Target, a bacterial molybdopterin synthase sulfur carrier subunit: MKIKVKLYTTLEKYAKGKVLENNTIILHKDTTLQGLSHYLNIPNDNGIVFLVNDSLKDKEFGLHEGDEVKIFSFIAGG

Starting binder, a 114-residue nanobody (VHH): QVQLQESGGGLVQAGGSLRLSCAASGSISSSALMGWYRQAPGKQREFVAISRGRRTAYAGSVKGRFTISRDNAKNTVYLQMNSLEPEDTAVYYCNVNDDGLPYWGQGTQVTVSA

Folding the sequences together gives this model.
Amino acid sequence: MKIKVKLYTTLEKYAKGKVLENNTIILHKDTTLQGLSHYLNIPNDNGIVFLVNDSLKDKEFGLHEGDEVKIFSFIAGG
Amino acid sequence: QVQLQESGGGLVQAGGSLRLSCAASGSISSSALMGWYRQAPGKQREFVAISRGRRTAYAGSVKGRFTISRDNAKNTVYLQMNSLEPEDTAVYYCNVNDDGLPYWGQGTQVTVSA
Repeated sequence: MKIKVKLYTTLEKYAKGKVLENNTIILHKDTTLQGLSHYLNIPNDNGIVFLVNDSLKDKEFGLHEGDEVKIFSFIAGG
Repeated sequence: QVQLQESGGGLVQAGGSLRLSCAASGSISSSALMGWYRQAPGKQREFVAISRGRRTAYAGSVKGRFTISRDNAKNTVYLQMNSLEPEDTAVYYCNVNDDGLPYWGQGTQVTVSA
């Protein structure tokens, strides 16, 4: 499963070494936003916001082929 | 159906200030994700600021210069822009994500002259 991921705020640093140059990640087809967050080593807390195709989703949301995920943090430094 | 209308854009000299407003036509929940984005000619739309509840976050390029705020009684979100630079020139868009549904404004032009 191929998805696009954009990291914003203090999360920009978590992209290095894990996201392909075209902002693409290859994941198992049953991967959730929580699973994606874990793969990226993003801290699991209440300050994380996920947008999938511009729609706000919770961490249990299951990703599909071609989804664009934007991840924001309200927490400075992690 | 929520409609968003931005206002407050215009021409300003570098170092100046502007305050953008985004008025919503309908009721927006207190937990809605609200934000500002901008797009310069020939460039992709970029993140500027977001707010949810009492929390705010900013793009690195505007942190310390821009402030997002909201007035729940008026269903309005604001972007206070200080210490403006020519690189801040863009169309600024308001975005609201309420109950999983995204809404976008039509944009307001901000032009910062040297």

The site combined strand residues of the target, including V49, L51, F72 and S73, with its loops at Y8–T9, N53–D58 and F74–G77. At the start, binder F47 in the framework lay against target Y8, T9 and F72, and L33 in CDR1 met target L51. CDR2 gathered around target F74, while CDR3 ran along target D54–L56.

Residues are numbered sequentially along each chain, not by an antibody scheme. All structures and binding outcomes here were computed, and none was measured. Each variant was compared with the parent, the best design up to that point.

## Variant 1: R52Q+D98W

R52Q+D98W ranked about level with the parent, the starting design, and was not kept. In CDR2, glutamine lay against target F74 as arginine had, suggesting that this contact did not need a positive charge. In CDR3, neither aspartate nor tryptophan at 98 engaged the target consistently.

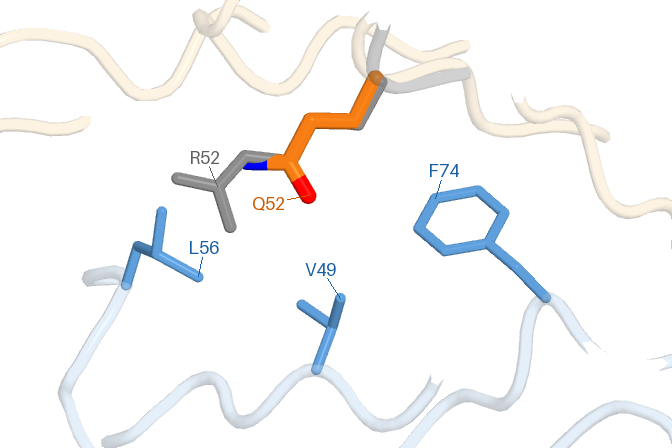
R52Q near target V49, L56 and F74, with the old side chain gray, the new one orange and target residues blue. The close-ups each come from a single predicted structure, whose polar contacts are dashed; the description keeps to bonds found in a majority of the models.

## Variant 2: N97D

N97D ranked lower. The parent's N97, in CDR3, had hydrogen-bonded to the backbone of target D54 and L56 and rested against S55 and L56. The variant could not be placed reliably. Aspartate has asparagine's shape but lacks its donor group and adds a negative charge, probably a poor match for backbone carbonyls and the nearby target D54.

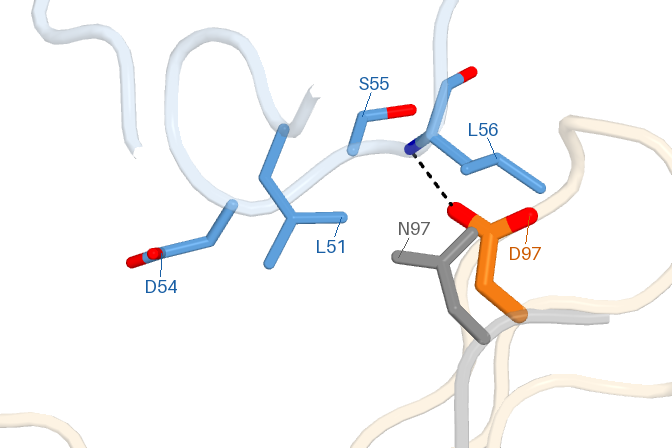
N97D beside target L51, D54, S55 and L56.

## Variant 3: T56V+A57K

T56V+A57K was predicted to bind far more weakly. Both positions lie in CDR2, where T56 had only grazed target F74 and A57 had sat against it. No dependable binding mode emerged. A long, charged lysine may not fit where a methyl group met the ring, though the edits were not separated.

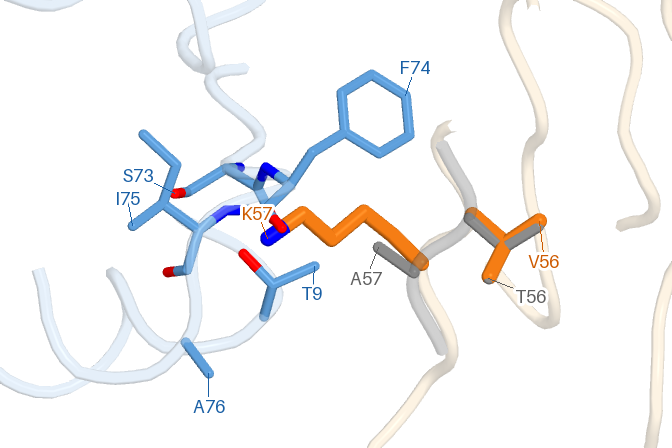
A57K and T56V laid onto the parent's pose, with target T9, S73, F74, I75 and A76.

## Variant 4: T56S+Y58H

T56S+Y58H left the ranking essentially unchanged, and the parent stayed. Serine brushed target F74 and G77, where threonine had brushed F74. Histidine at CDR2 position 58 was as marginal against target T9 as tyrosine had been. Such light contacts probably offered little to gain or lose.

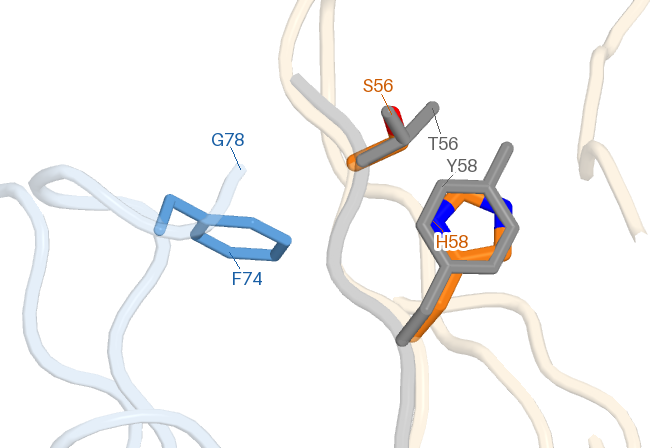
T56S and Y58H with target F74 and G78.

## Variant 5: I50Y

I50Y ranked higher and became the parent. Isoleucine at this CDR2 position had contacted target F72 and F74; tyrosine kept both and also reached L51. Further along the loop, binder R54 and T56 formed backbone-to-backbone hydrogen bonds with target G77 and I75, respectively, and binder R55 settled against I75. The larger ring seems to have filled the hydrophobic patch better and helped align CDR2 with the target's tail.

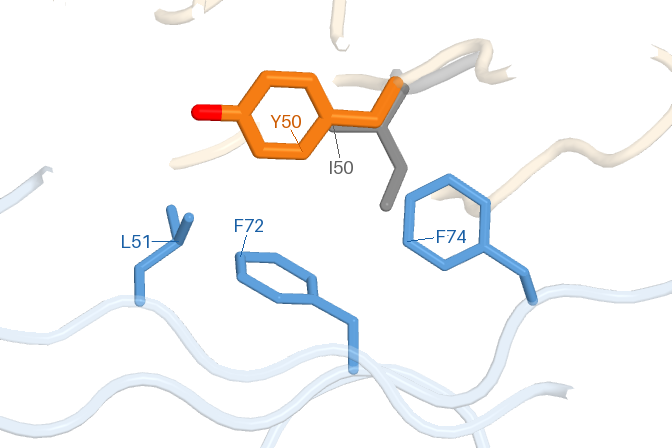
I50Y among target L51, F72 and F74.

## Variant 6: Y50F+T56S

Y50F+T56S was expected to reduce affinity. Phenylalanine retained target F72 and F74 but no longer reached L51, while serine preserved the backbone bond to target I75. This hints that the tyrosine hydroxyl helped seat the ring, although the loss of threonine's methyl group could also have mattered.

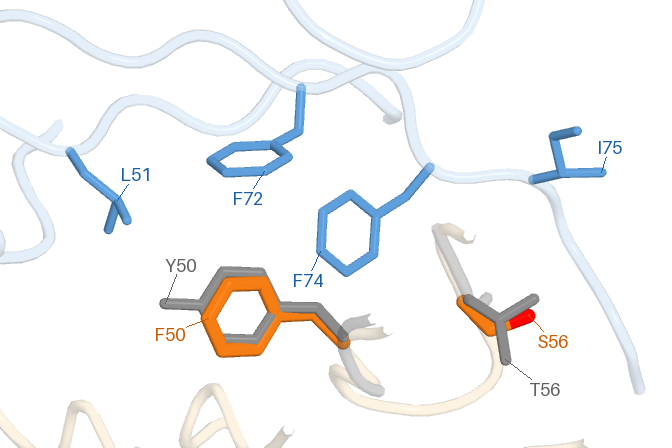
Y50F and T56S with target L51, F72, F74 and I75.

## Variant 7: A57N+N97Q

A57N+N97Q ranked much worse. The parent had A57 against target F74 and N97 bonded to the backbone of target D54 and L56, but the variant's placement was uncertain. Both edits lengthened side chains already touching the target, so crowding at either position is plausible.

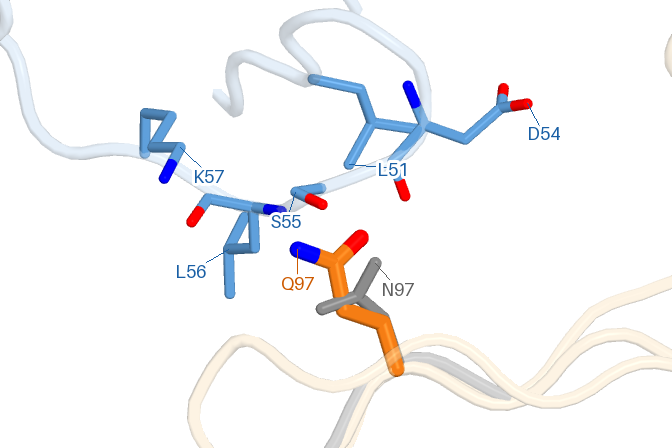
N97Q laid onto the parent's pose, with target L51, D54, S55, L56 and K57.

## Variant 8: D98G+D99Y

D98G+D99Y was predicted to bind more tightly, and both edits were carried forward. Neither CDR3 aspartate had held a lasting contact. Now G98 made a backbone-to-backbone hydrogen bond with target L56, while Y99 lay against L56 and hydrogen-bonded to target D58 and, through backbone, to S55.

Binder L33 gained target V49, and Y50 lost target L51. Binder N97 moved onto L51, giving up its S55 contact and its bond to L56. Glycine's flexibility may have let the loop approach, and removing negative charge near target D54 and D58 may also have helped.

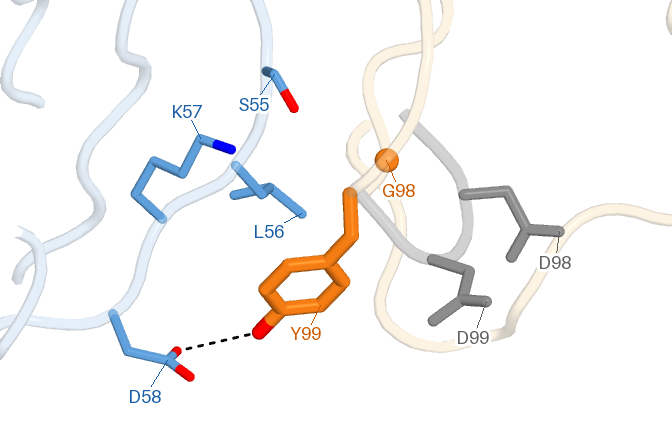
D99Y and D98G along target S55, L56, K57 and D58.

## Variant 9: L33Y

L33Y ranked far lower. Leucine in CDR1 had nestled among target V49, L51, L56 and F74, and tyrosine lost L51. Binder R52 also left target F74, N97 left L51, and G98 lost its bond to L56. A restored bond from binder N97 to target L56 and a contact from binder W104 to target D54 did not compensate. The ring was probably too bulky for this hollow.

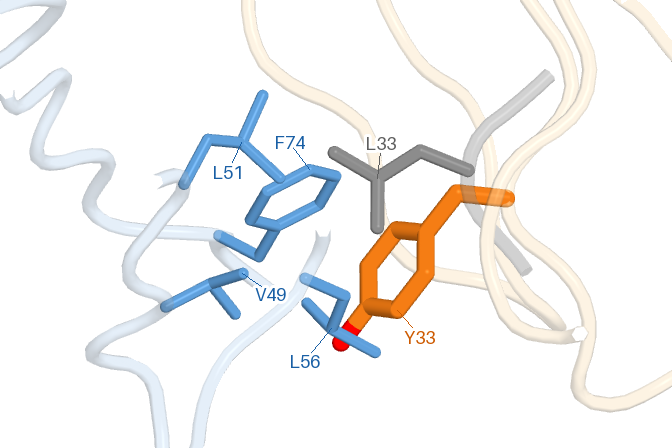
L33Y amid target V49, L51, L56 and F74.

## Variant 10: Y99V

Y99V made no appreciable difference to predicted affinity, so tyrosine stayed. Valine gave up the contacts with target S55, L56 and D58 and formed a backbone-to-backbone bond with target D54. Binder N97 also engaged D54 and R52 reached target L56, while L33 lost target V49 and L51. The interface apparently had a comparable arrangement that did not require tyrosine at 99.

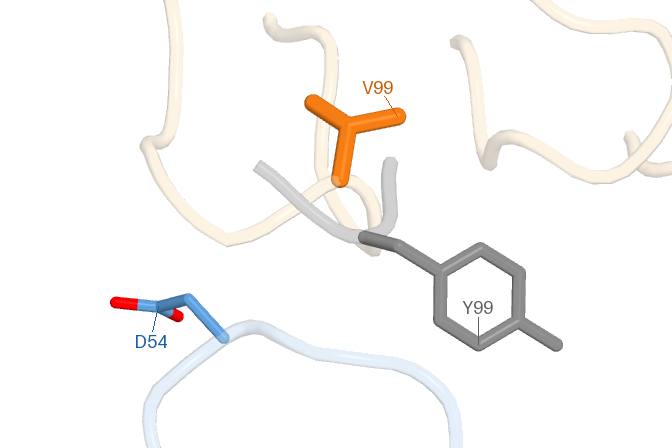
Y99V near target D54, with the parent laid onto the new pose.

## Variant 11: Y50I+Y99D

Y50I+Y99D, which restored the starting residues at both positions, was expected to reduce affinity sharply. Isoleucine still met target F72 and F74, but CDR2 lost its backbone bonds to target I75 and G77. Aspartate held none of Y99's contacts. New contacts with target T9, N46 and S55 did not make up the loss, and the remaining G98 was not enough to sustain the earlier gains.

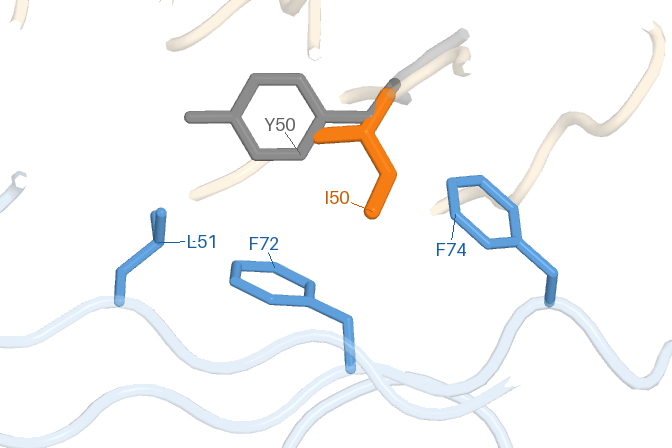
Y50I with target L51, F72 and F74.

## Variant 12: Y58P

With Y58P, the design ranked much lower. Proline skimmed target T9 just as tyrosine had, so the local contacts do not explain the drop. Across the interface, binder G100 lost its backbone bond to target S55. Proline restricts the backbone and has no amide hydrogen, so it may have distorted the strand leaving CDR2.

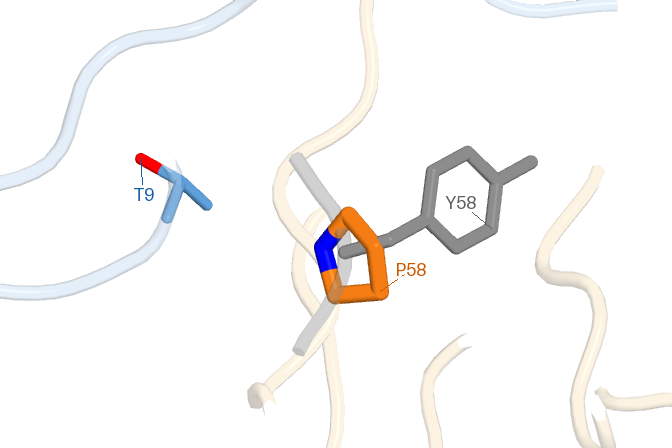
Y58P near target T9.

## Variant 13: T56V+G98Y

T56V+G98Y ranked about the same as the parent and was set aside. Valine kept the backbone bond to target I75 and added contact with G77. Tyrosine at 98 lost glycine's bond to target L56 and found no stable partner. Among other shifts, binder N97 returned to target S55 and L56, and Y50 regained target L51. Gains and losses may have cancelled.

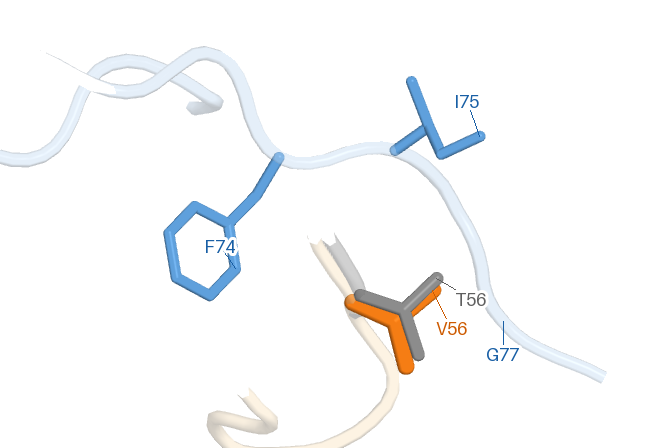
T56V beside target F74, I75 and G77.

## Variant 14: T56V+N97A

T56V+N97A was expected to enhance affinity and became the parent. Valine again held the backbone bond to target I75 and rested on G77. Alanine kept the contact with target L51, which binder Y50 also regained, although Y99 lost its bond to target S55.

In the previous parent, N97 had already traded hydrogen bonding for contact with a leucine, so a small nonpolar residue plausibly suited that setting better. Neither edit was tested alone, and the gain belongs to the pair.

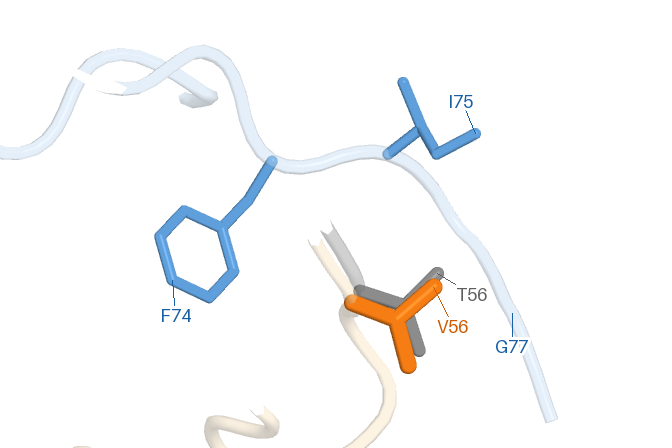
T56V with target F74, I75 and G77.

## Variant 15: R54G+P102N

R54G+P102N produced no clear change in rank and was not adopted. Glycine in CDR2 kept the bond to target G77, which used only backbone atoms. Asparagine in CDR3 kept proline's contact with target D54 and added a hydrogen bond to its backbone, while binder Y50 lost target L51. The extra bond came with no net benefit.

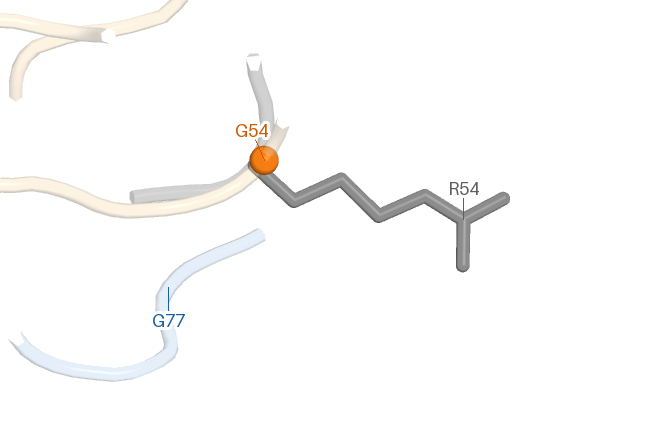
R54G next to target G77.

## Variant 16: Y50Q

Y50Q was predicted to bind much more weakly. Tyrosine had spanned target L51, F72 and F74, and with glutamine no trustworthy pose was found. A flexible polar amide is probably a poor substitute for a broad ring on this hydrophobic surface.

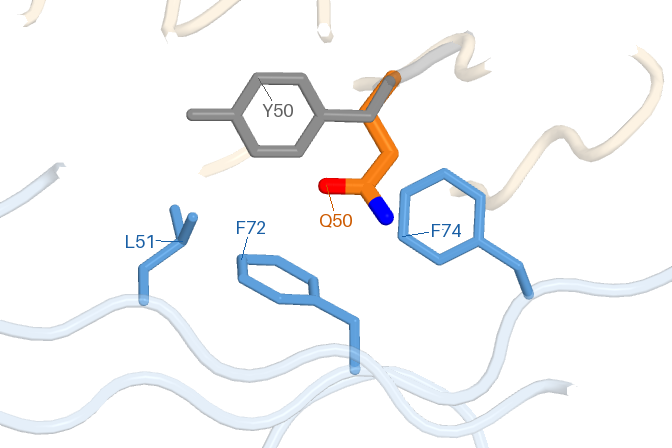
Y50Q laid onto the parent's pose, with target L51, F72 and F74.

## Variant 17: G98V+Y99E

G98V+Y99E ranked far worse. In the parent, G98 bonded to the backbone of target L56, and Y99 lay along target L56 and K57 and bonded to D58. The variant's position on the target was unresolved. Glutamate may have been repelled by D58, or branched valine may have constrained the loop, though other replacements for G98 had been tolerated.

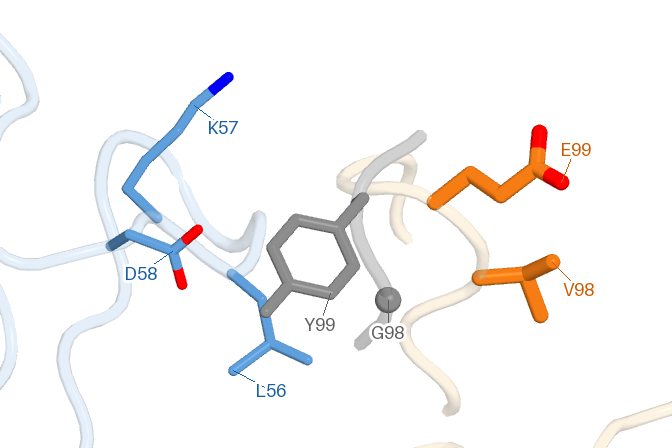
Y99E and G98V laid onto the parent's pose, with target L56, K57 and D58.

## Variant 18: A97F+Y99W

A97F+Y99W was expected to reduce affinity greatly. It enlarged the CDR3 residues facing target L51 and L56–D58, and it could not be positioned with confidence. Phenylalanine may have overfilled alanine's space, while tryptophan lacked tyrosine's hydroxyl, a likely partner for D58. Either could have been responsible.

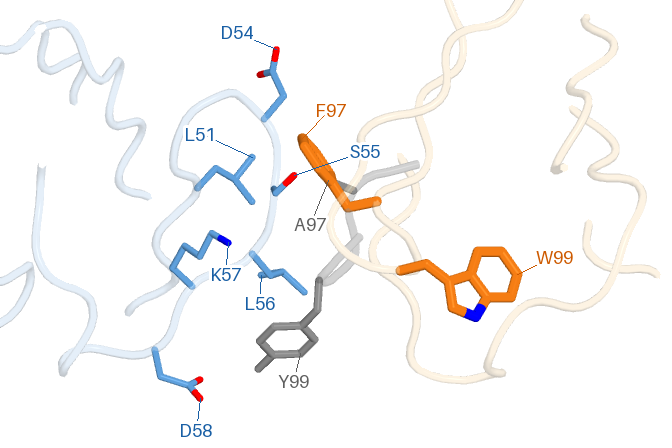
A97F and Y99W laid onto the parent's pose, with target L51 and D54–D58.

## The final design and what the target favors

Variant 14 was the best design overall, carrying I50Y+T56V+N97A+D98G+D99Y. It ranked far higher than the start, and its interface was predicted with confidence.

Final sequence: QVQLQESGGGLVQAGGSLRLSCAASGSISSSALMGWYRQAPGKQREFVAYSRGRRVAYAGSVKGRFTISRDNAKNTVYLQMNSLEPEDTAVYYCNVAGYGLPYWGQGTQVTVSA

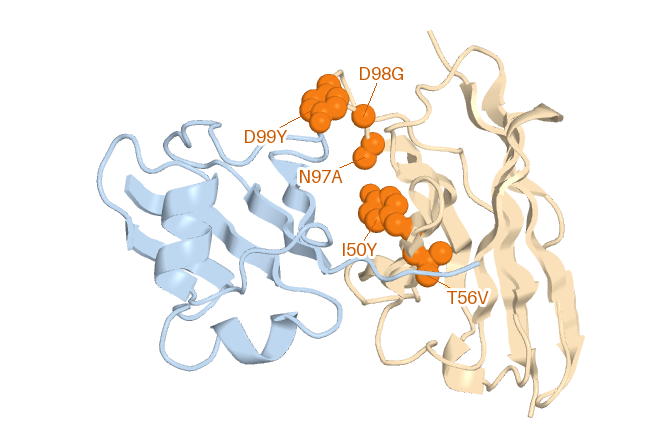
The whole final complex, with the target pale blue, the binder pale orange and side chains that differ from the start as orange spheres.

The predictions favored close coverage of the target's hydrophobic patch at V49, L51, L56, F72 and F74. On the binder, this meant tyrosine at 50, leucine at 33 and small alanines at 57 and 97. The framework completed the surface, with binder F47 against target Y8 and F72 and binder Y37 hydrogen-bonded to target K70.

On either side of the patch, the predictions favored backbone hydrogen bonds: binder 54 and 56 to target G77 and I75, and binder 98 and 100 to target L56 and S55. Valine at 56 and glycine at 98 fitted this arrangement. Binder 99 did comparably with tyrosine or valine, and positions 52, 54, 98 and 102 each tolerated a substitution.

The predictions disfavored tyrosine at binder 33, isoleucine or glutamine at 50, proline at 58 and aspartate at 97. Larger residues at 57 or 97 and acidic ones at 99 also appear worth avoiding, though that evidence came from paired edits.